# Reshaping a minibinder against a phosphohexomutase domain

The starting design was a helical minibinder of 91 residues, modelled against a sequence from an Acidobacteriota alpha-D-phosphohexomutase alpha/beta/alpha domain-containing protein.

Target sequence: MNIPIKFGTDGWRGVIADTFTFENVRYAAQATAEYFKTVEKTERAVFIGFDVRFQSSKFAHAAAEVFAGNGFRVVMMDRPYPTPYVSFEVRRRKFAGGIMITASHNPAIFNGFKVKAHFGGSATPAITAKIEEKIRGQTGEFPFFELPKKGIHPDHRAGEILQRAYEVAGRLGSDFKVQTEDRG

Starting binder: SGTEMKFFYALMSAYDEKDLNKTKKKLLKIMRGMKRYMKRVGSKVSKKQQRNYAHINFLLNDFIKKINGLDKDQIAELIDVLFDLNKVIFA

Predicted starting complex, target first:
Amino acid sequence: MNIPIKFGTDGWRGVIADTFTFENVRYAAQATAEYFKTVEKTERAVFIGFDVRFQSSKFAHAAAEVFAGNGFRVVMMDRPYPTPYVSFEVRRRKFAGGIMITASHNPAIFNGFKVKAHFGGSATPAITAKIEEKIRGQTGEFPFFELPKKGIHPDHRAGEILQRAYEVAGRLGSDFKVQTEDRG
Amino acid sequence: SGTEMKFFYALMSAYDEKDLNKTKKKLLKIMRGMKRYMKRVGSKVSKKQQRNYAHINFLLNDFIKKINGLDKDQIAELIDVLFDLNKVIFA
Repeated sequence: MNIPIKFGTDGWRGVIADTFTFENVRYAAQATAEYFKTVEKTERAVFIGFDVRFQSSKFAHAAAEVFAGNGFRVVMMDRPYPTPYVSFEVRRRKFAGGIMITASHNPAIFNGFKVKAHFGGSATPAITAKIEEKIRGQTGEFPFFELPKKGIHPDHRAGEILQRAYEVAGRLGSDFKVQTEDRG
Repeated sequence: SGTEMKFFYALMSAYDEKDLNKTKKKLLKIMRGMKRYMKRVGSKVSKKQQRNYAHINFLLNDFIKKINGLDKDQIAELIDVLFDLNKVIFA
């Protein structure tokens, strides 16, 4: 099978509905998931973001489903953010990597698939060569794809964030369990 | 939003700062900025978000009180919390 996916310095780019299709995004995501499984000393998790371009959130969701089907914990953005956000979140969270659906400065008919390495930078030529090799090895069949209930998480869950923040505050030298400490 | 990204880039700058005292100064400025933002827009957000803002304001007051006594590892924990609180503020 000859899949028309080539990574440049700024990731893979294509014309929406021509070469940049949902099917090809799934191929790219599968190959990238196979690569991320080899990344050591990281959580088996991926951070996925998207910009405001046409169908970017839907392309990102398609990639997320492939990563979830490969056993990754997926954190997907609930709104568009710029590429540096994805890069930093990957590094800060110590995830295996990240995906950003964007074509930066290209005309609006384009979209793109950018791989962010575990260190929070763009995938190096060595990394993209490995991903491209895995794409060329694709048979057109993926592992049985399960609709994820636990593997795709919104980036923000206010209750969980607040609970964790209180736990951290308690560790940082004040006991929040002492109810007379702050009347705020 | 532009204000959310302003706080995000400021937190990135604090995260990458090598000097602990400079990091604390940056974090103080960020936390005070977050409190000012929430006070400015608090009557315009939903009742649910107003409750979130009350919790965040309480937490930020406590962090501001403690920050000068925190070591490097505790500052790293604080930074991680502030990235997450920023997401809630602008949810």

All structures and effects described here were computed, and none came from a binding experiment.

The binder lay across two target helices and their adjoining loops. Its helix 1 covered the aromatic target residues Y81, Y85 and F88 and formed salt bridges to target R79 and R91. Its helix 3 rested on a largely nonpolar stretch made of target L162, A165, Y166, A169 and L172. Helix 4 spanned both regions, mixing hydrophobic contacts with salt bridges to target R92, D155 and R171.

Each design below was built from the best design so far and compared with it. Changed residues always belong to the binder, and target residues are labelled as such.

## Design 1: L59->V + F83->Q + D84->E

L59 packed against target A165 and Y166, F83 against target F88 and R92, and D84 against target I161. The three changes were predicted to destabilize the complex and were dropped.

V59 kept its partners and E84 added salt bridges to target R92 and R164, but Q83 made no lasting contact. Binder F8, M12 and Y15 also lost target F88. Uncovering that ring may have cost more than the new charge pairs returned.

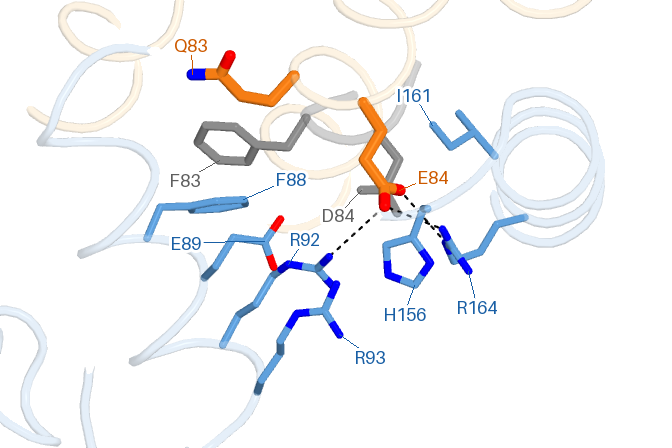
D84->E and F83->Q near target F88, R92, I161 and R164, with old side chains in gray, new ones in orange and target residues in blue. Only one of the repeated predictions is pictured each time, with dashes for its possible hydrogen bonds; the description keeps to bonds found in a majority of the models.

## Design 2: N68->K + A91->L

N68 in helix 3 had no stable partner, while the terminal A91 only grazed target R79. Predicted binding was essentially unchanged, and neither change was kept.

K68 stayed clear of the target, and L91 reached target H156. A contact at a mobile chain end may be worth little.

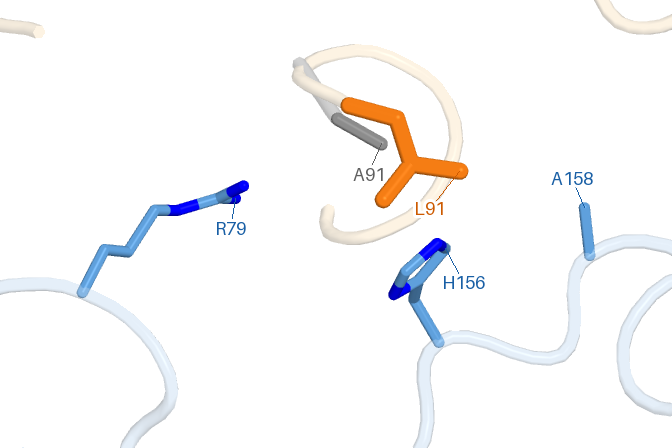
A91->L with target R79, H156 and A158.

## Design 3: A91->L

The same leucine was tried alone, replacing the alanine beside target R79. It was predicted to leave the stability of the complex about the same and was not retained.

This time L91 merely brushed target R79 and A158, suggesting that it had no well-defined site to fill.

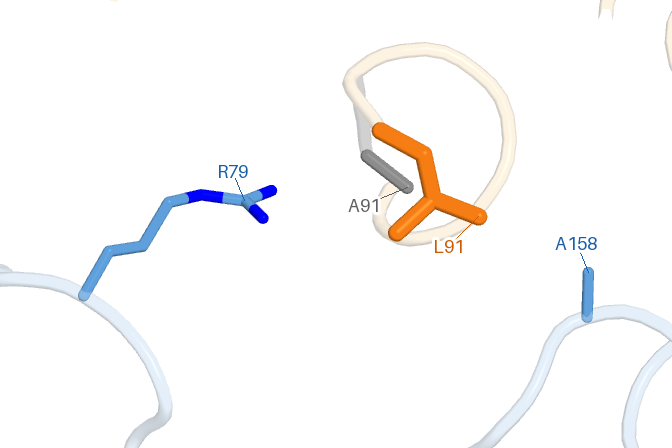
A91->L beside target R79 and A158.

## Design 4: L70->A + K87->Y

The loop residue L70 touched target L172. K87 in helix 4 paired with target D155, hydrogen-bonded to target Y85 and packed on target H156, though it lay near the positive target R92 and R93. The pair had little predicted effect on binding and was set aside.

A70 still reached target L172. Y87 gave up the salt bridge but hydrogen-bonded to target D78 and R79 and packed on target Y81, so gains and losses may have cancelled.

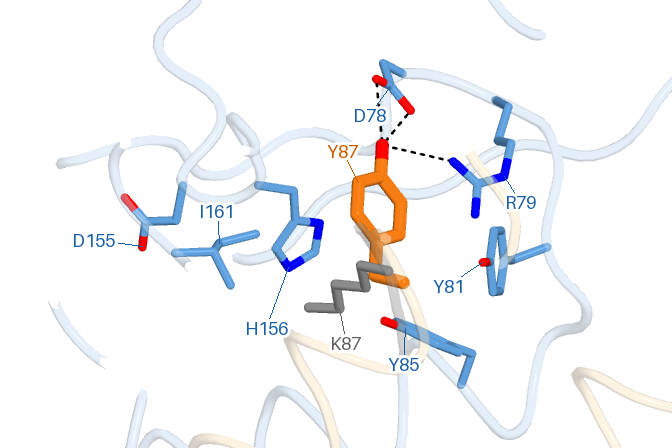
K87->Y among target D78, R79, Y81, Y85, D155 and H156.

## Design 5: L59->W + K66->F + L70->V

L59 sat on target A165 and Y166. K66 and L70 both touched target L172, and K66 also hydrogen-bonded to the backbone of target A169. This combination was predicted to diminish binding and was discarded.

W59 spread onto target L162 and A169, but binder H55 lost its hold on target L162 and Y166, perhaps crowded out by the indole. V70 kept its contact, whereas F66 could not donate lysine's hydrogen bond and touched only target G173.

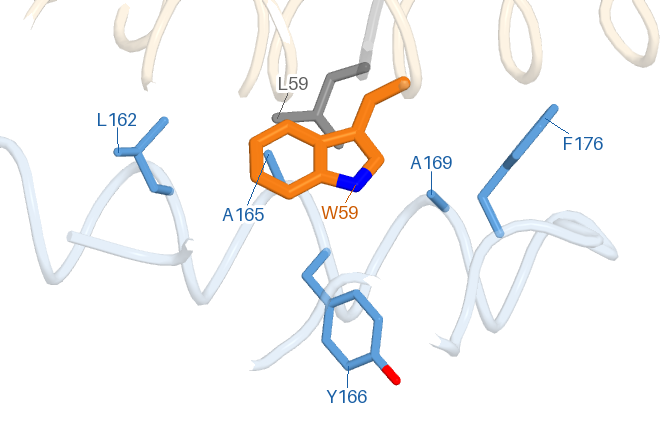
L59->W against target L162, A165, Y166 and A169.

## Design 6: F8->R + F63->M + L70->M

F8 in helix 1 packed on target Y85 and F88, F63 on target A169 and L172, and L70 on target L172. The changes were predicted to destabilize the complex severely and were not kept.

The binder could no longer be placed reliably, so no new contacts could be assigned. Putting a charge on an aromatic patch near several target arginines is a plausible cause, although the methionines may have contributed.

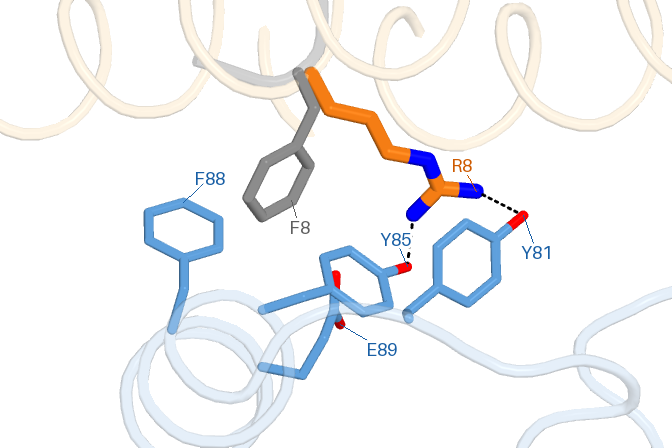
F8->R with target Y81, Y85, F88 and E89.

## Design 7: D62->H + F63->T + K87->R

D62 lay at the edge of target A169, F63 covered target A169 and L172, and K87 paired with target D155. Predicted stability hardly moved, and the starting design stayed in place.

T63 lost contact, but H62 packed on target A169 and F176 and took over the backbone hydrogen bond to target A169 from binder K66. This may have compensated for the missing phenyl ring. R87 preserved the salt bridge, as expected of another long cation.

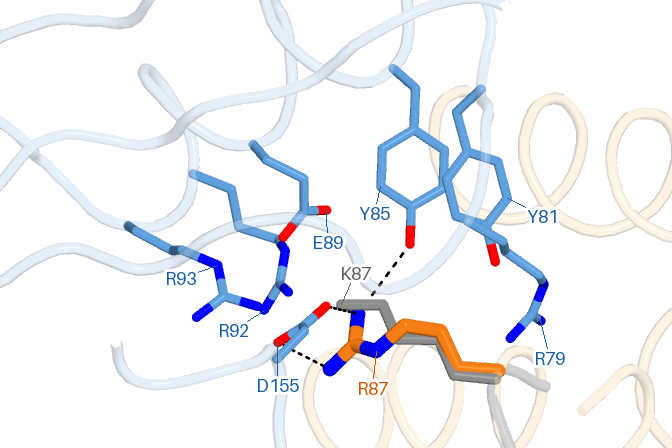
K87->R near target R79, Y85, R92, R93 and D155.

## Design 8: F8->A + L85->Y

F8 rested on target Y85 and F88, while L85 in helix 4 only skimmed target I161, L162 and A165. Together the changes were predicted to diminish binding, and both were dropped.

The new tyrosine packed on target A165, but A8 no longer held the target, and binder K66 lost its hydrogen bond. A methyl group probably could not cover what a phenyl ring had, though the tyrosine's effect was not separated.

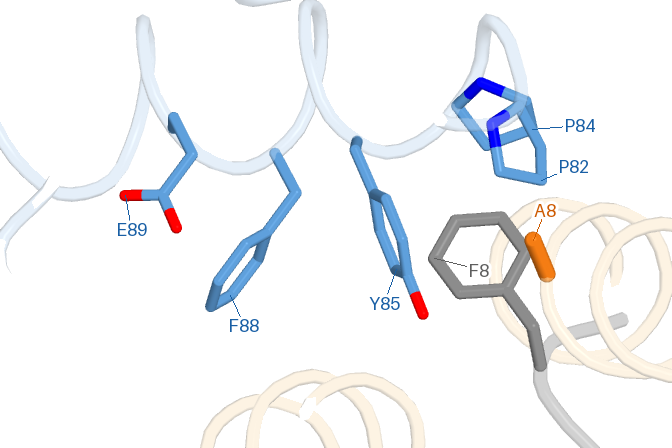
F8->A opposite target P82, P84, Y85 and F88.

## Design 9: D16->W + Q74->M + F83->W

D16 formed a salt bridge with target R91, Q74 touched target L172, and F83 lay on target F88 and R92. The set was predicted to be roughly neutral for binding and was not adopted.

W16 packed on target R91 instead, and M74 kept its partner. W83 added target Y85 and a hydrogen bond to target E89, while binder F8 left target F88. The larger rings seem to have redistributed contacts without a net benefit.

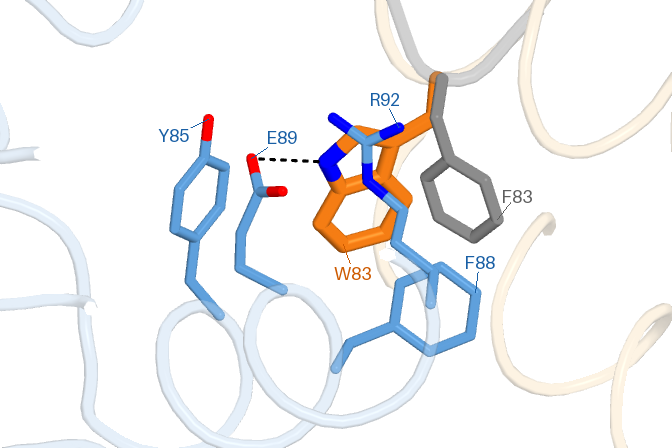
F83->W among target Y85, F88, E89 and R92.

## Design 10: L59->A + E77->G

L59 covered target A165 and Y166, and E77 in helix 4 packed on target V168 and paired with target R171. These changes were predicted to diminish binding sharply and were discarded.

No dependable placement of the binder remained. Alanine probably left a hydrophobic gap, while glycine removed a charge pair and may have loosened the helix. Either or both could have been responsible.

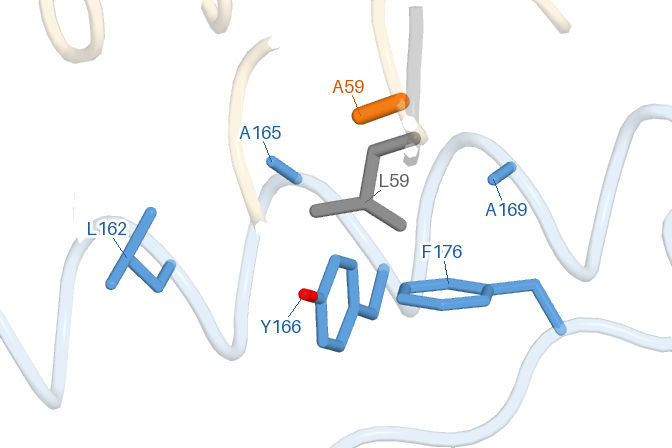
L59->A facing target L162, A165, Y166 and A169.

## Design 11: A91->K

The terminal alanine, in marginal contact with target R79, became a lysine. The complex was predicted to be about as stable as before, and the change was not kept.

K91 touched target A158 but formed no salt bridge. Like the leucine, it pointed to a tolerant position with little influence.

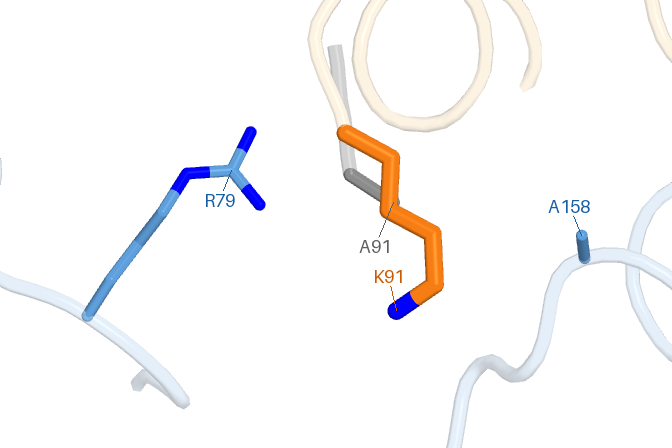
A91->K beside target R79 and A158.

## Design 12: E4->Q + K65->P + D80->P

E4 in helix 1 paired with target R79 and hydrogen-bonded to target Y81. K65 had no regular partner, and D80 paired with target R92. The changes were predicted to destabilize the complex and were not carried forward.

Both salt bridges vanished: Q4 hydrogen-bonded to target Y85 instead, and P80 scarcely reached the target. Proline lacks the amide hydrogen that a helix needs, so P65 and P80 may also have distorted helices 3 and 4.

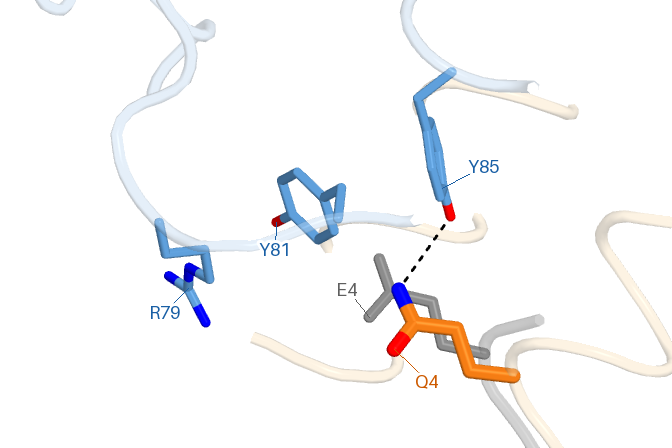
E4->Q with target R79, Y81 and Y85.

## Design 13: F83->M

F83 in helix 4 packed against target F88 and R92. Methionine here was predicted to stabilize the complex, and this became the best design so far.

M83 kept both partners and added target Y85. Binder F8 also gained target P84, and binder K87 made a backbone hydrogen bond to target R79. A flexible, nonpolar chain may fit between the target's rings more easily than a rigid aromatic one, while covering them better than polar glutamine.

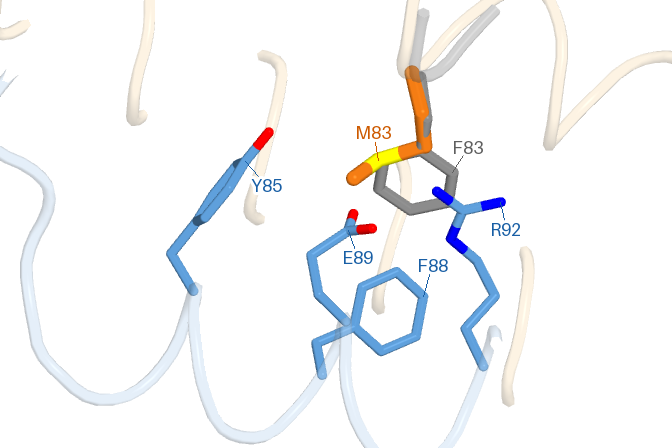
F83->M among target Y85, F88, E89 and R92.

## Design 14: D16->E + F90->Y

In the M83 background, D16 paired with target R91 and F90 lightly touched target R79. The two conservative changes were predicted to diminish binding and were dropped.

E16 and Y90 reproduced the old contacts, so their own interactions did not explain the result. Elsewhere, binder F8 lost target F88, and target R92 left binder D80 and M83 for binder D84, hinting at a less favorable seating.

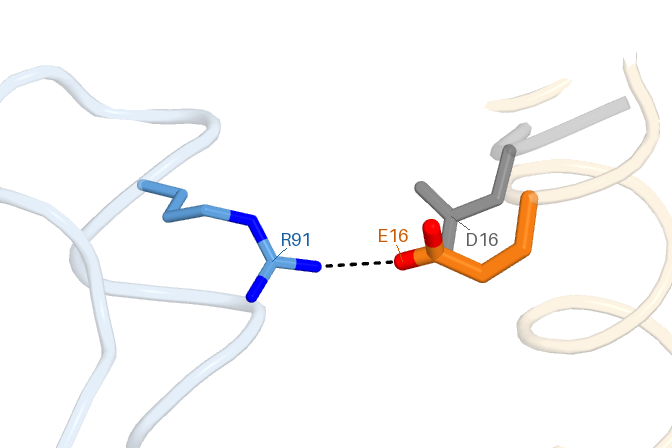
D16->E beside target R91.

## Design 15: E4->S + F8->I + Y9->L

All three positions lay in helix 1. E4 held target R79 and Y81, F8 covered target P84, Y85 and F88, and Y9 grazed target P82 and P84. A large destabilization of the complex was predicted, and none of the changes was kept.

S4 lost the salt bridge and hydrogen bond, I8 touched only target Y81 and Y85, and L9 fell out of contact. Shrinking three nearby side chains probably left this patch poorly covered.

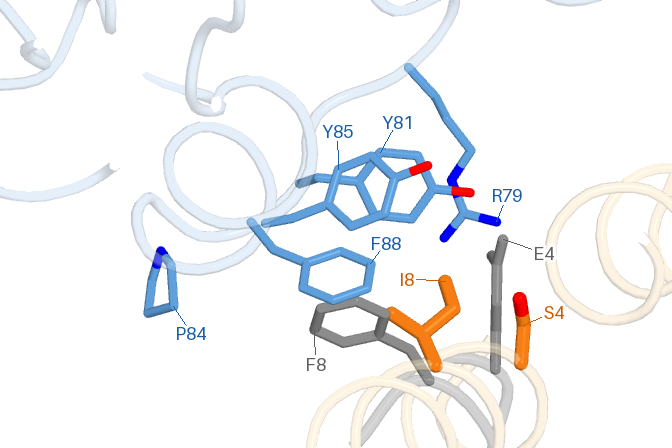
F8->I and E4->S near target R79, Y81, P84, Y85 and F88.

## Design 16: H55->I

H55 in helix 3 packed on target L162 and Y166 and hydrogen-bonded to the latter. Isoleucine was predicted to leave binding much as it was, so histidine remained.

I55 touched only target L162. The hydrogen bond was apparently dispensable, or better nonpolar packing offset its loss.

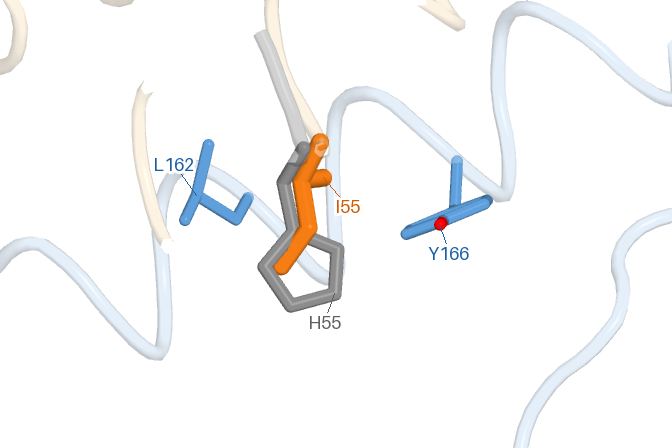
H55->I with target L162 and Y166.

## Design 17: Y9->W + L70->V

Y9 sat just within reach of target P82 and P84, and L70 touched target L172. This pair was predicted to boost binding and joined M83 in the best design so far.

W9 packed on both prolines, while V70 kept the old contact. Binder F8 shifted from target F88 toward target Y81 and P82, and binder D16 and D80 lost their salt bridges. Proline rings stack well on aromatic faces, making tryptophan the likelier contributor, although it was never tried alone.

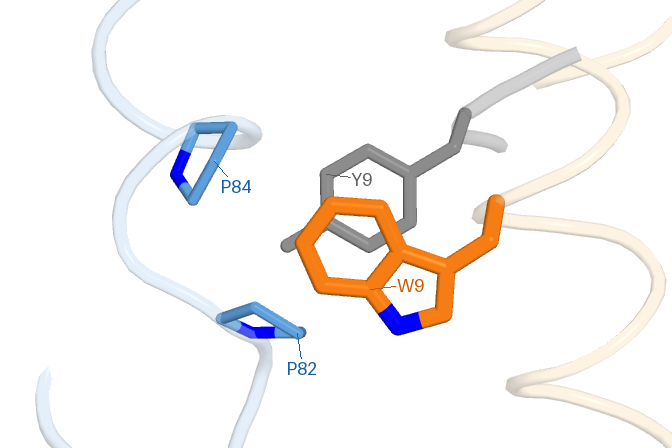
Y9->W next to target P82 and P84.

## Design 18: T3->E + F58->R + V70->T

T3 made no persistent contact, F58 packed on target Y166, and V70 touched target L172. The three changes were predicted to stabilize the complex further and were kept.

E3 found no partner, R58 and T70 only brushed the target, and binder M12 lost target F88. The contacts therefore did not account for the gain. Polar side chains may simply have suited these peripheral positions.

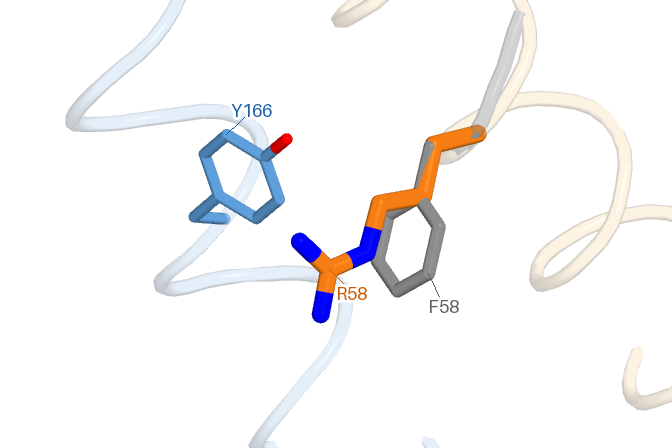
F58->R beside target Y166.

## The final design and what the target favors

Design 18 was the best overall, with a confidently modelled interface and much better predicted binding than the start. It carried T3->E + Y9->W + F58->R + L70->T + F83->M.

Final binder: SGEEMKFFWALMSAYDEKDLNKTKKKLLKIMRGMKRYMKRVGSKVSKKQQRNYAHINRLLNDFIKKINGTDKDQIAELIDVLMDLNKVIFA

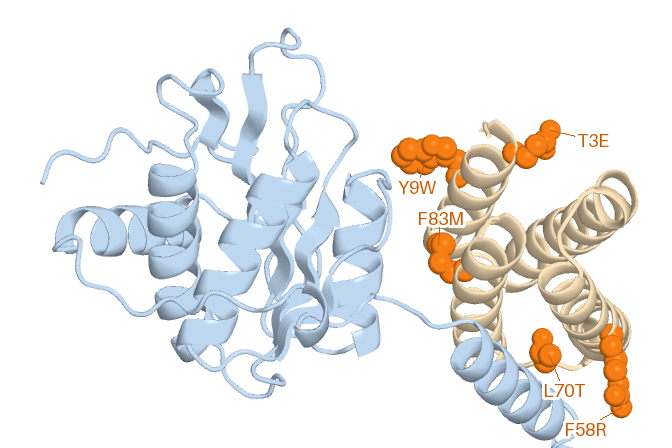
The final complex, with the target in pale blue, the binder in pale orange and side chains that differ from the start as orange spheres.

The predictions favored broad nonpolar coverage of the target's aromatic and proline-rich patch. That meant phenylalanine at binder position 8 and tryptophan at 9 over target Y81, P82, P84 and Y85, with methionine at 83 against target Y85 and F88. Only the methionine's benefit was shown in isolation.

On the other target helix, the favored design kept a medium-sized leucine at binder position 59 over target A165 and Y166, supported by binder F63, V81 and V88. Charges bordered these surfaces: binder E4 met target R79, binder E77 met target R171, binder D84 met target R92, and binder K87 met target D78 and D155. Binder positions 55 and 91 tolerated substitution, and 58 and 70 accepted polar residues.

The predictions argued against replacing binder F8 with a small, branched or charged residue, resizing L59, removing the acids at 4 and 77, and putting proline or glycine into the interface helices. Each warning came from combined changes, so the individual costs remained uncertain.